# A nanobody meets HrsA

A histidine sits on a strand of the target, with a second histidine close by and helices and loops completing the site. The target is the heat-responsive suppressor HrsA from Spirochaetota, possibly a single domain of it, and the binder is a nanobody. However plausible they look, all structures and binding effects here are computed predictions, not measurements.

Target sequence: MPVLCDFIGQDGFLLHPGFGDARSLFASMLPALGSKCRTEDHEKLLDGLLSREELSSTAIGHECAVPHIHSDLVSETGIVIAVLDRSLDFGEELPVRIVCLLAGPVGETNQHLQLLSRVCQFLYDDEFRARMIACTTVDELRDLVQKRDAR

Starting binder: QVQLVESGGGLVQAGGSLRLSCAVSGRTISTYNMGWFRQAPGKEREFVATIRRSGDETLYADSVKGRFTISRDTAKNMVFLQMNSLKIEDTALYYCAVMSARVDDIFMVVLKADYWGQGTQVTVSS

Predicted complex (target, then binder):
């Protein structure tokens, strides 16, 4: 029964996006939320994501990070997955190649916890991570995640 | 040294109840988010319940909501899981977990738990 992919939009899979730092990476990911967050609210949402990251890094090891934010600016839960073509330092020498961003409305705490737990299960799977990093097209990445989520 | 020792597991008939305990040493539980996880044979470890370090918010997996209750006793530095209306599907090794960082973000328990106990077995028979 797929759970995670119900929250990832058509444009929610990014392969090798351009970035200079975490801020620019998150900024490139937010448009994939589509109608779930109005474009004029992206800067505020971005500031919130970075403020959360400053409290304690969302890097979970294995070159993965799961930035997350719960905000009135988001009308429905959305997940955006990016696979980077080089490591991004999430502070304190925490290199990251895979970023799974979750943004959702306040009050959906149980849903978000279940989704983040499922993301963690996927990202702690060494074979699955290696396959994600080896993807060469967005369609390949989407198919890989959809098949894992259907298991 | 941080240690988590789970106890209270055992064999119970379906519909019965058990109370799990987790004794924590080396960390003061009121400064950490705490959680219970479980792993059935041949399955991945799954989230069961969490309690915020402030003690004012608890969260549950859908499969246990309404049947399980997480609680704690900060004076004794213990975390508990009351399990009612047990089902055969609840059979698993149950783990207590703590985050090492003092962060008020309950989601980090499921993303990054630094310390785990050895677990206590719960077996539910028909």
């Amino acid at each position: 029964m797929p759970v995670l992919c119900d929250f990832i939009g058509q444009d929610g899979f990014l392969l090798h996006p351009g970035f200079g730092d975490a801020r620019s990476l998150f900024a490139s990911m937010l448009p994939a939320l589509g109608s779930k967050c109005r474009t004029e609210d992206h800067e505020k949402l971005l500031d919130g994501l970075l403020s959360r990251e400053e409290l304690s890094s969302t890097a979970i090891g294995h070159e993965c990070a799961v930035p997350h934010i719960h905000s009135d600016l988001v009308s429905e839960t959305g997940i955006v997955i990016a696979v980077l073509d080089r490591s991004l330092d999430f502070g304190e020498e925490l290199p990251v190649r895979i970023v799974c961003l979750l943004a959702g409305p306040v009050g959906e705490t149980n849903q978000h916890l279940q989704l983040l737990s499922r993301v963690c299960q996927f990202l702690y799977d060494d074979e699955f991570r290696a396959r994600m990093i080896a993807c060469t097209t967005v369609d390949e990445l989407r198919d890989l995640v959809q098949k894992r989520d259907a298991r | 040294q941080v240690q988590l020792v789970e106890s209270g597991g055992g064999l119970v008939q379906a519909g019965g109840s058990l109370r799990l305990s987790c004794a924590v040493s080396g960390r003061t539980i009121s400064t950490y988010n705490m959680g219970w996880f479980r792993q059935a044979p041949g399955k991945e470890r799954e989230f069961v319940a969490t309690i915020r370090r402030s003690g004012d918010e608890t969260l549950y997996a859908d499969s246990v909501k309404g049947r399980f209750t997480i609680s704690r006793d900060t004076a004794k530095n213990m975390v508990f899981l009351q399990m009612n209306s047990l089902k055969i599907e609840d059979t698993a090794l149950y783990y207590c977990a703590v985050m090492s960082a003092r962060v008020d973000d309950i989601f980090m328990v499921v993303l990054k738990a630094d310390y785990w106990g050895q677990g206590t077995q719960v077996t539910v028979s028909s």

Numbering runs sequentially along each chain and follows no antibody scheme. Every edit is to the binder and is made on the running best.

At the start, the binder's CDR3 loop reaches the target's histidines H68 and H70, its R52, and a helical face that includes L113 and L116. CDR2 and the framework also touch the target.

## The CDR3 contacts

Step 1 is L111E. In CDR3, L111 rests against target V66 and L116, and its backbone hydrogen-bonds to target Y124. Can this variant out-bind the running best?

Prediction: No, it falls far short. The model cannot place the complex reliably, probably because a charged carboxylate suits these nonpolar neighbours poorly.

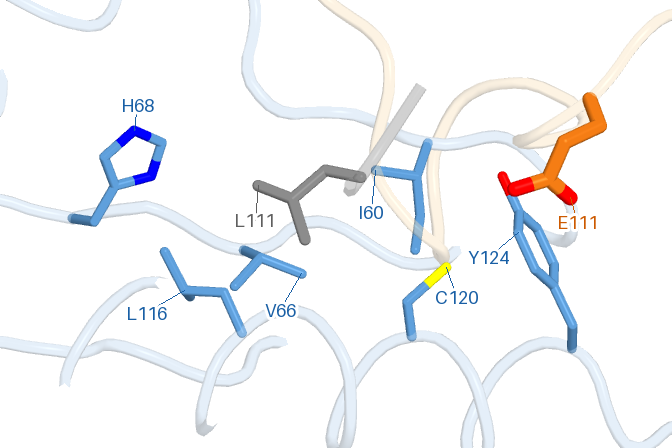
L111E laid onto the earlier pose near target V66, L116 and Y124, with the old side chain gray, the new one orange and target residues blue. The close-ups each come from a single predicted structure, whose polar contacts are dashed; the text goes by what most predictions agree on, which may be fewer bonds.

Step 2 is D105F. D105, in CDR3, forms a salt bridge with target R52 and a hydrogen bond with target H68. Does the edit strengthen binding?

Prediction: No, binding gets much weaker, and no dependable pose emerges. Phenylalanine can make neither bond, which likely explains the loss.

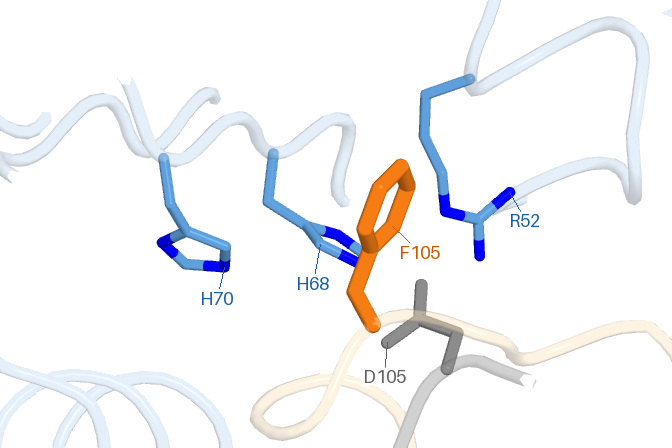
D105F laid onto the earlier pose near target R52, H68 and H70.

Step 3 is V103S, at a CDR3 valine that leans on target S56. What is the consequence for binding?

Prediction: Enhanced binding, so this becomes the running best. The serine only grazes target S56, though later models show a hydrogen bond between them. A small polar group may suit this loop better than a nonpolar one.

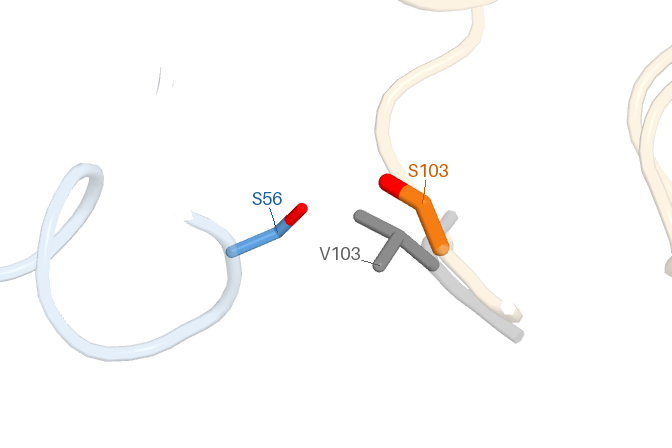
V103S beside target S56.

Step 4 combines G55D and F107Y. G55, in CDR2, has no stable contact, while F107, in CDR3, lies against target T109, H112, L113 and L116. How would you describe the impact?

Prediction: Positive, most likely, and both edits are carried forward. Y107 keeps those contacts, packs against target H70, and hydrogen-bonds to H70 and the target's T109 backbone. D55 stays clear of the target. The added hydroxyl is a plausible cause, but the edits are not tested separately.

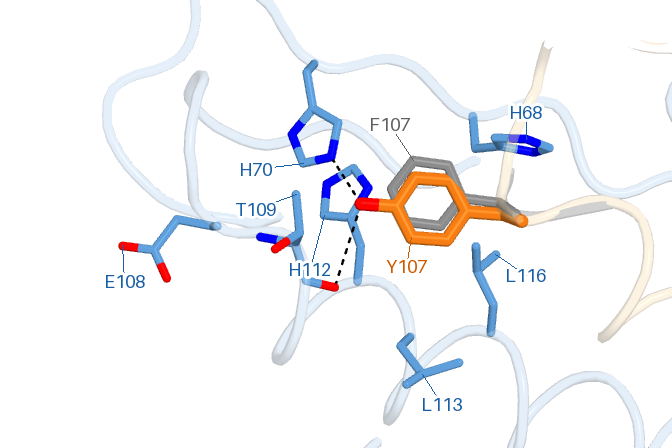
F107Y among target H70, T109, H112, L113 and L116.

Step 5 pairs R102K with Y107V. R102, in CDR3, just brushes target S56, and Y107 holds its new contacts around target H70 and L113. Can this variant out-bind the running best?

Prediction: No, it falls well short, with no reliable placement. Valine lacks both the ring and the hydroxyl and probably leaves a gap, although R102K may contribute.

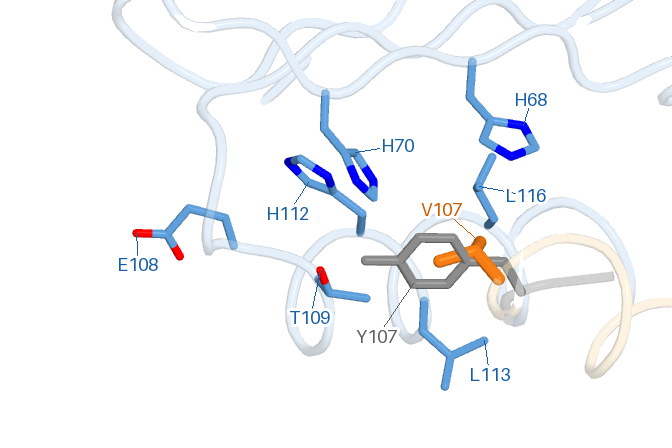
Y107V near target H70, H112, L113 and L116.

Step 6 makes R102L and L111R, changing the arginine that skims target S56 and the leucine against target V66 and L116. Do these edits strengthen binding?

Prediction: No, binding gets much weaker, and the pose is uncertain. A charge at 111 is again the suspect, though its effect cannot be separated from that of R102L.

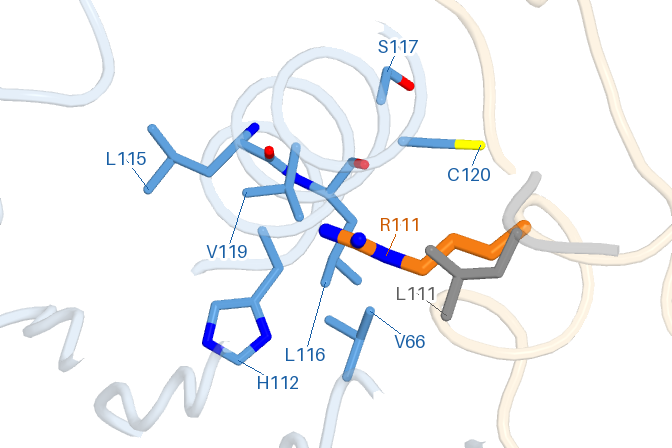
L111R laid onto the earlier pose near target V66, L116 and C120.

## The helical face and the flanking loops

Step 7 combines L59P in CDR2 with V110T in CDR3. L59 contacts target T109 and L113, and V110 contacts target L113 and S117. What happens to binding?

Prediction: Greatly reduced binding. P59 hardly reaches target L113, and T110 keeps L113 but loses S117. Binder F47 also leaves that leucine, and Y107 loses its hydrogen bonds. Proline may distort the backbone while threonine adds polarity, together loosening the cover over target L113.

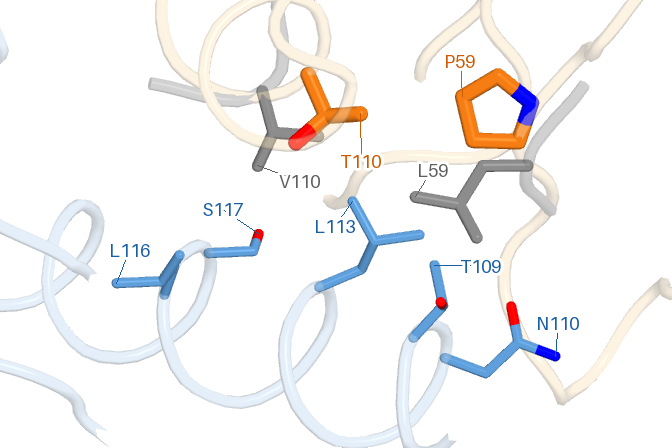
V110T and L59P near target T109, L113 and S117.

Step 8 makes D56G in CDR2 and S100G in CDR3. Neither old residue touches the target consistently. How would you describe the impact?

Prediction: Positive, most likely, and this becomes the running best. Neither glycine gains a contact, and Y107 loses its bond to the target's T109 backbone, so contacts do not explain the gain. Extra backbone freedom might help the loops settle.

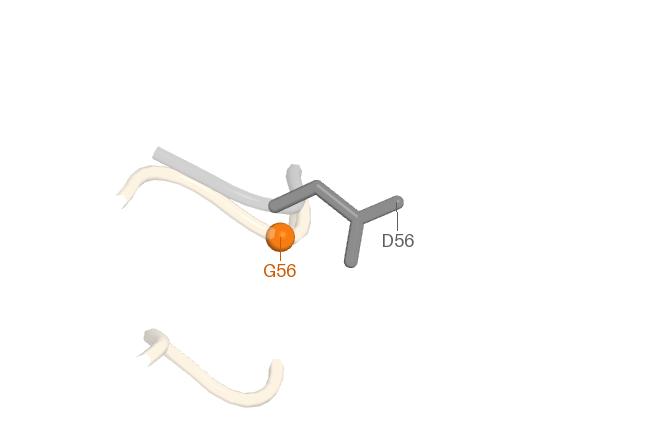
D56G, with no target residue near enough to draw.

Step 9 pairs S103R with L111V. S103 hydrogen-bonds to target S56, and L111 sits against target V66 and L116. Can this variant out-bind the running best?

Prediction: No, it falls far short. R103 finds no lasting partner. V111 keeps target L116 and the backbone bond to Y124, but trades V66 for C120. The lost serine bond, the shorter side chain at 111, or both could be responsible.

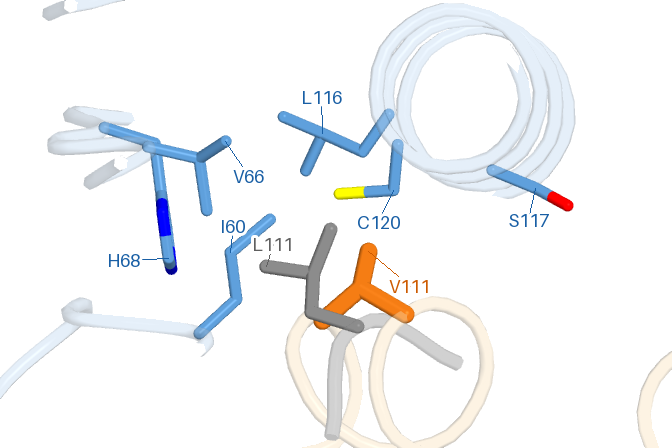
L111V near target V66, L116 and C120.

Step 10 restores two starting residues through S103V and Y107F. S103 hydrogen-bonds to target S56, and Y107 to target H70. Do these edits strengthen binding?

Prediction: No, binding gets much weaker. V103 packs against target L55 and S56, and F107 against a wider patch including target H68 and T109, but both hydrogen bonds vanish. Extra packing apparently cannot replace the hydroxyls.

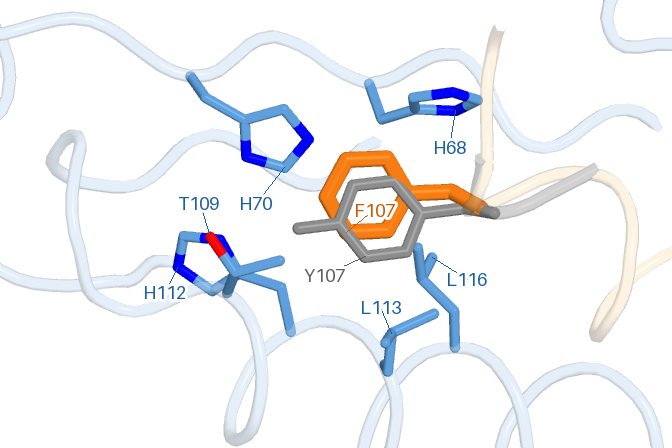
Y107F among target H68, H70, T109, L113 and L116.

Step 11 is L111K alone, replacing the leucine that meets target V66, L116 and Y124. What is the consequence for binding?

Prediction: Sharply reduced binding. K111 gives up those partners for target I60, and binder Y107 loses its hydrogen bond to target H70, gaining one to T109. As with glutamate, a charged tip seems ill suited to this nonpolar spot.

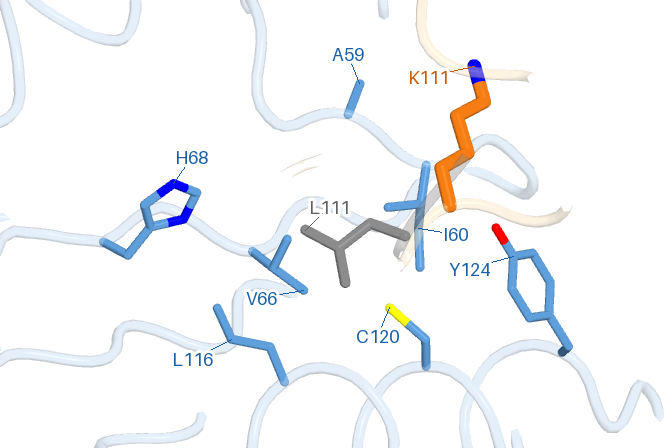
L111K near target I60, V66, L116 and Y124.

## CDR1 and the surroundings of the aromatic contact

Step 12 makes I29V and M34S in CDR1, where neither residue has a steady hold on the target. How would you describe the impact?

Prediction: Strongly negative, most likely. The new residues also stay off the target, so contacts offer no explanation. These positions often pack inside a nanobody, and shrinking them may weaken support for its loops.

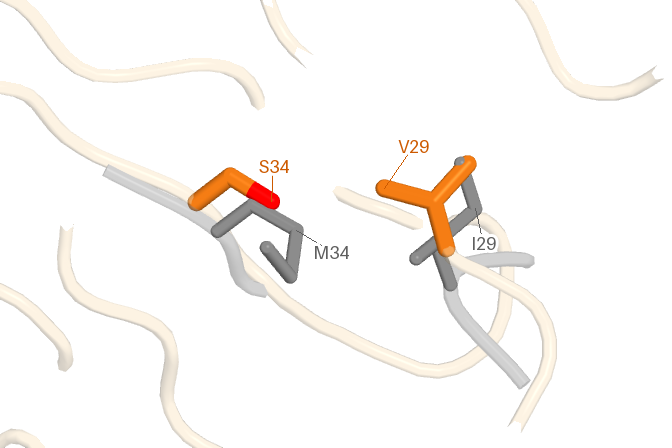
I29V and M34S, with no target residue near enough to draw.

Step 13 combines Y107F and A113P, both in CDR3. Y107 hydrogen-bonds to target H70, while binder A113 makes no regular contact. Can this variant out-bind the running best?

Prediction: No, it falls far behind. F107 still packs around the target's histidines and leucines but cannot make the hydrogen bond. P113 gains no contact, yet may strain the loop, so the cost could be shared.

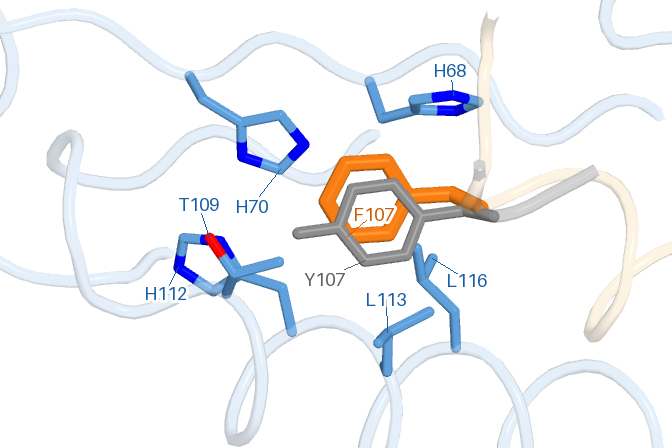
Y107F beside target H68, H70, H112 and L113.

Step 14 pairs L59M with Y107F. L59 rests on target L113, and Y107 supplies the bond to target H70. Do these edits strengthen binding?

Prediction: No, binding gets weaker. M59 keeps target L113 and adds T109, while F107 packs without the hydrogen bond. Every return to phenylalanine has scored lower, which points to the hydroxyl, although each came with another edit.

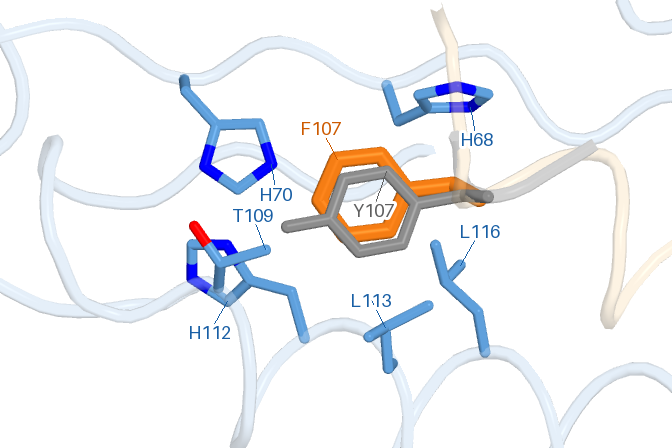
Y107F against target H70, T109, L113 and L116.

## Around target V66 and H68

Step 15 is L111Y, at the leucine lying against target V66 and L116 with its backbone bonded to Y124. What follows for binding?

Prediction: Reduced binding. Y111 packs against target T58, I60, V66 and H68 and hydrogen-bonds to R52, but leaves L116 and Y124. The salt bridge from binder E44 to target R148 and the bond from binder S103 to target S56 also disappear. The ring is probably too bulky to fit without shifting the binder.

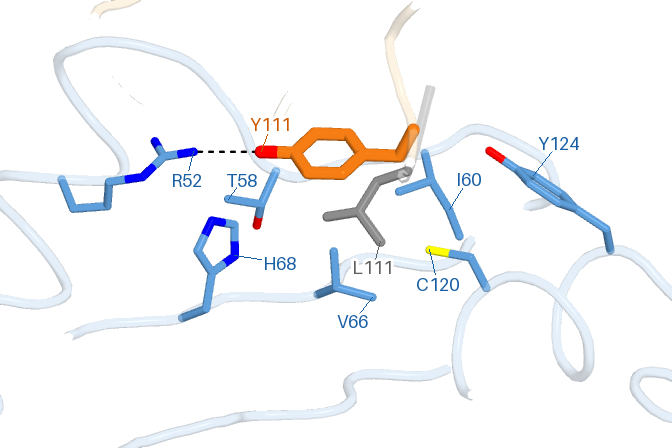
L111Y near target R52, T58, I60, V66 and H68.

Step 16 combines Y107K and M108F. Y107 lies against target H70, H112, L113 and L116, and its CDR3 neighbour M108 touches target T58. How would you describe the impact?

Prediction: Heavily negative, most likely, and the complex has no trustworthy pose. Lysine puts a charge where a ring packed, and phenylalanine may crowd the target's loop. Either could be the cause.

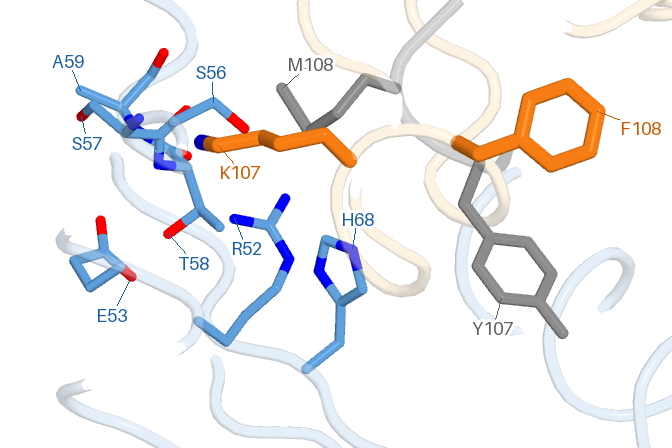
Y107K and M108F laid onto the earlier pose, with target R52, T58 and H68.

Step 17 is L111M, again replacing the leucine against target V66 and L116. Can this variant out-bind the running best?

Prediction: No, it falls short. M111 keeps both contacts and the backbone bond to target Y124, and adds target I60, H68 and C120. The contacts alone do not explain the drop. Leucine's compact, branched shape may simply fit better than a flexible chain.

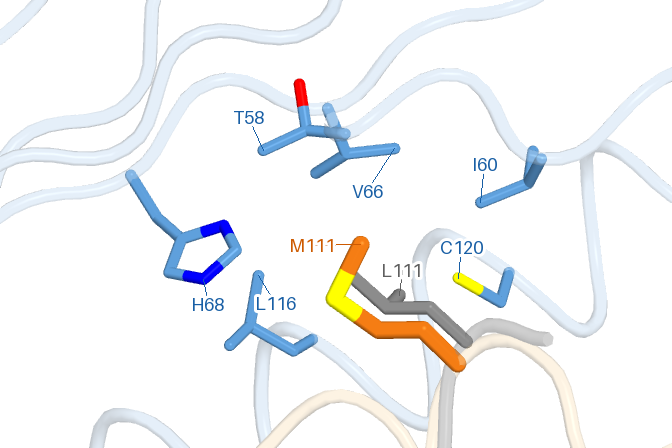
L111M among target I60, V66, H68, L116 and C120.

Step 18 pairs D105P with L111K. D105 bonds to target R52 and H68, and L111 meets target V66 and L116. Do these edits strengthen binding?

Prediction: No, binding gets far weaker, and no convincing pose is found. L111K is already costly alone, and proline likely adds to the damage by removing the carboxylate.

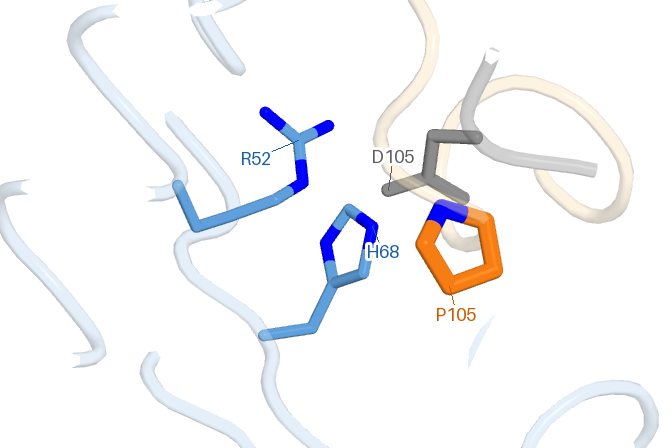
D105P laid onto the earlier pose beside target R52 and H68.

## What the target wants

The overall best comes from step 8 and carries G55D, D56G, S100G, V103S and F107Y. It is predicted to bind far better than the start, with moderate confidence in the modelled interface.

Final binder: QVQLVESGGGLVQAGGSLRLSCAVSGRTISTYNMGWFRQAPGKEREFVATIRRSDGETLYADSVKGRFTISRDTAKNMVFLQMNSLKIEDTALYYCAVMGARSDDIYMVVLKADYWGQGTQVTVSS

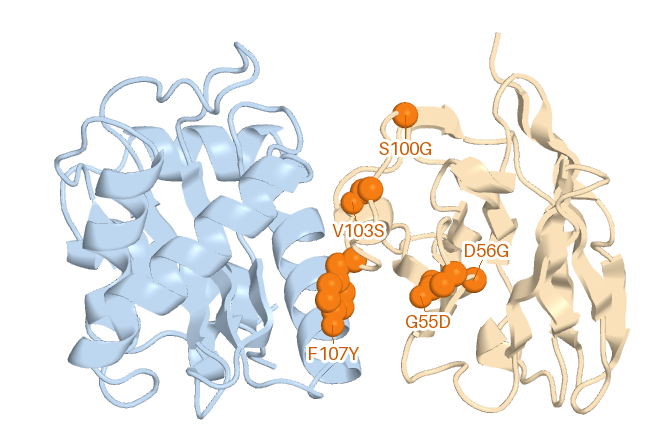
The final complex, with the target pale blue, the binder pale orange and side chains that differ from the start as orange spheres.

The predictions favor an interface carried by CDR3: a small hydroxyl at 103 for target S56, aspartate at 105 for target R52 and H68, and tyrosine at 107 to bond with target H70 while packing against the helix. At 111 they favor leucine against target V66 and L116. Methionine and tyrosine do worse there, and charged residues far worse.

The best model also keeps nonpolar F47, L59 and V110 over target L113, M108 on target T58, and E44 paired with target R148, though none is tested alone. Away from the contacts, the predictions favor the glycine pair at 56 and 100, and leaving I29 and M34 intact. They argue against charging the nonpolar contacts, losing the polar bonds at 103, 105 and 107, or assuming that more contacts mean a better fit.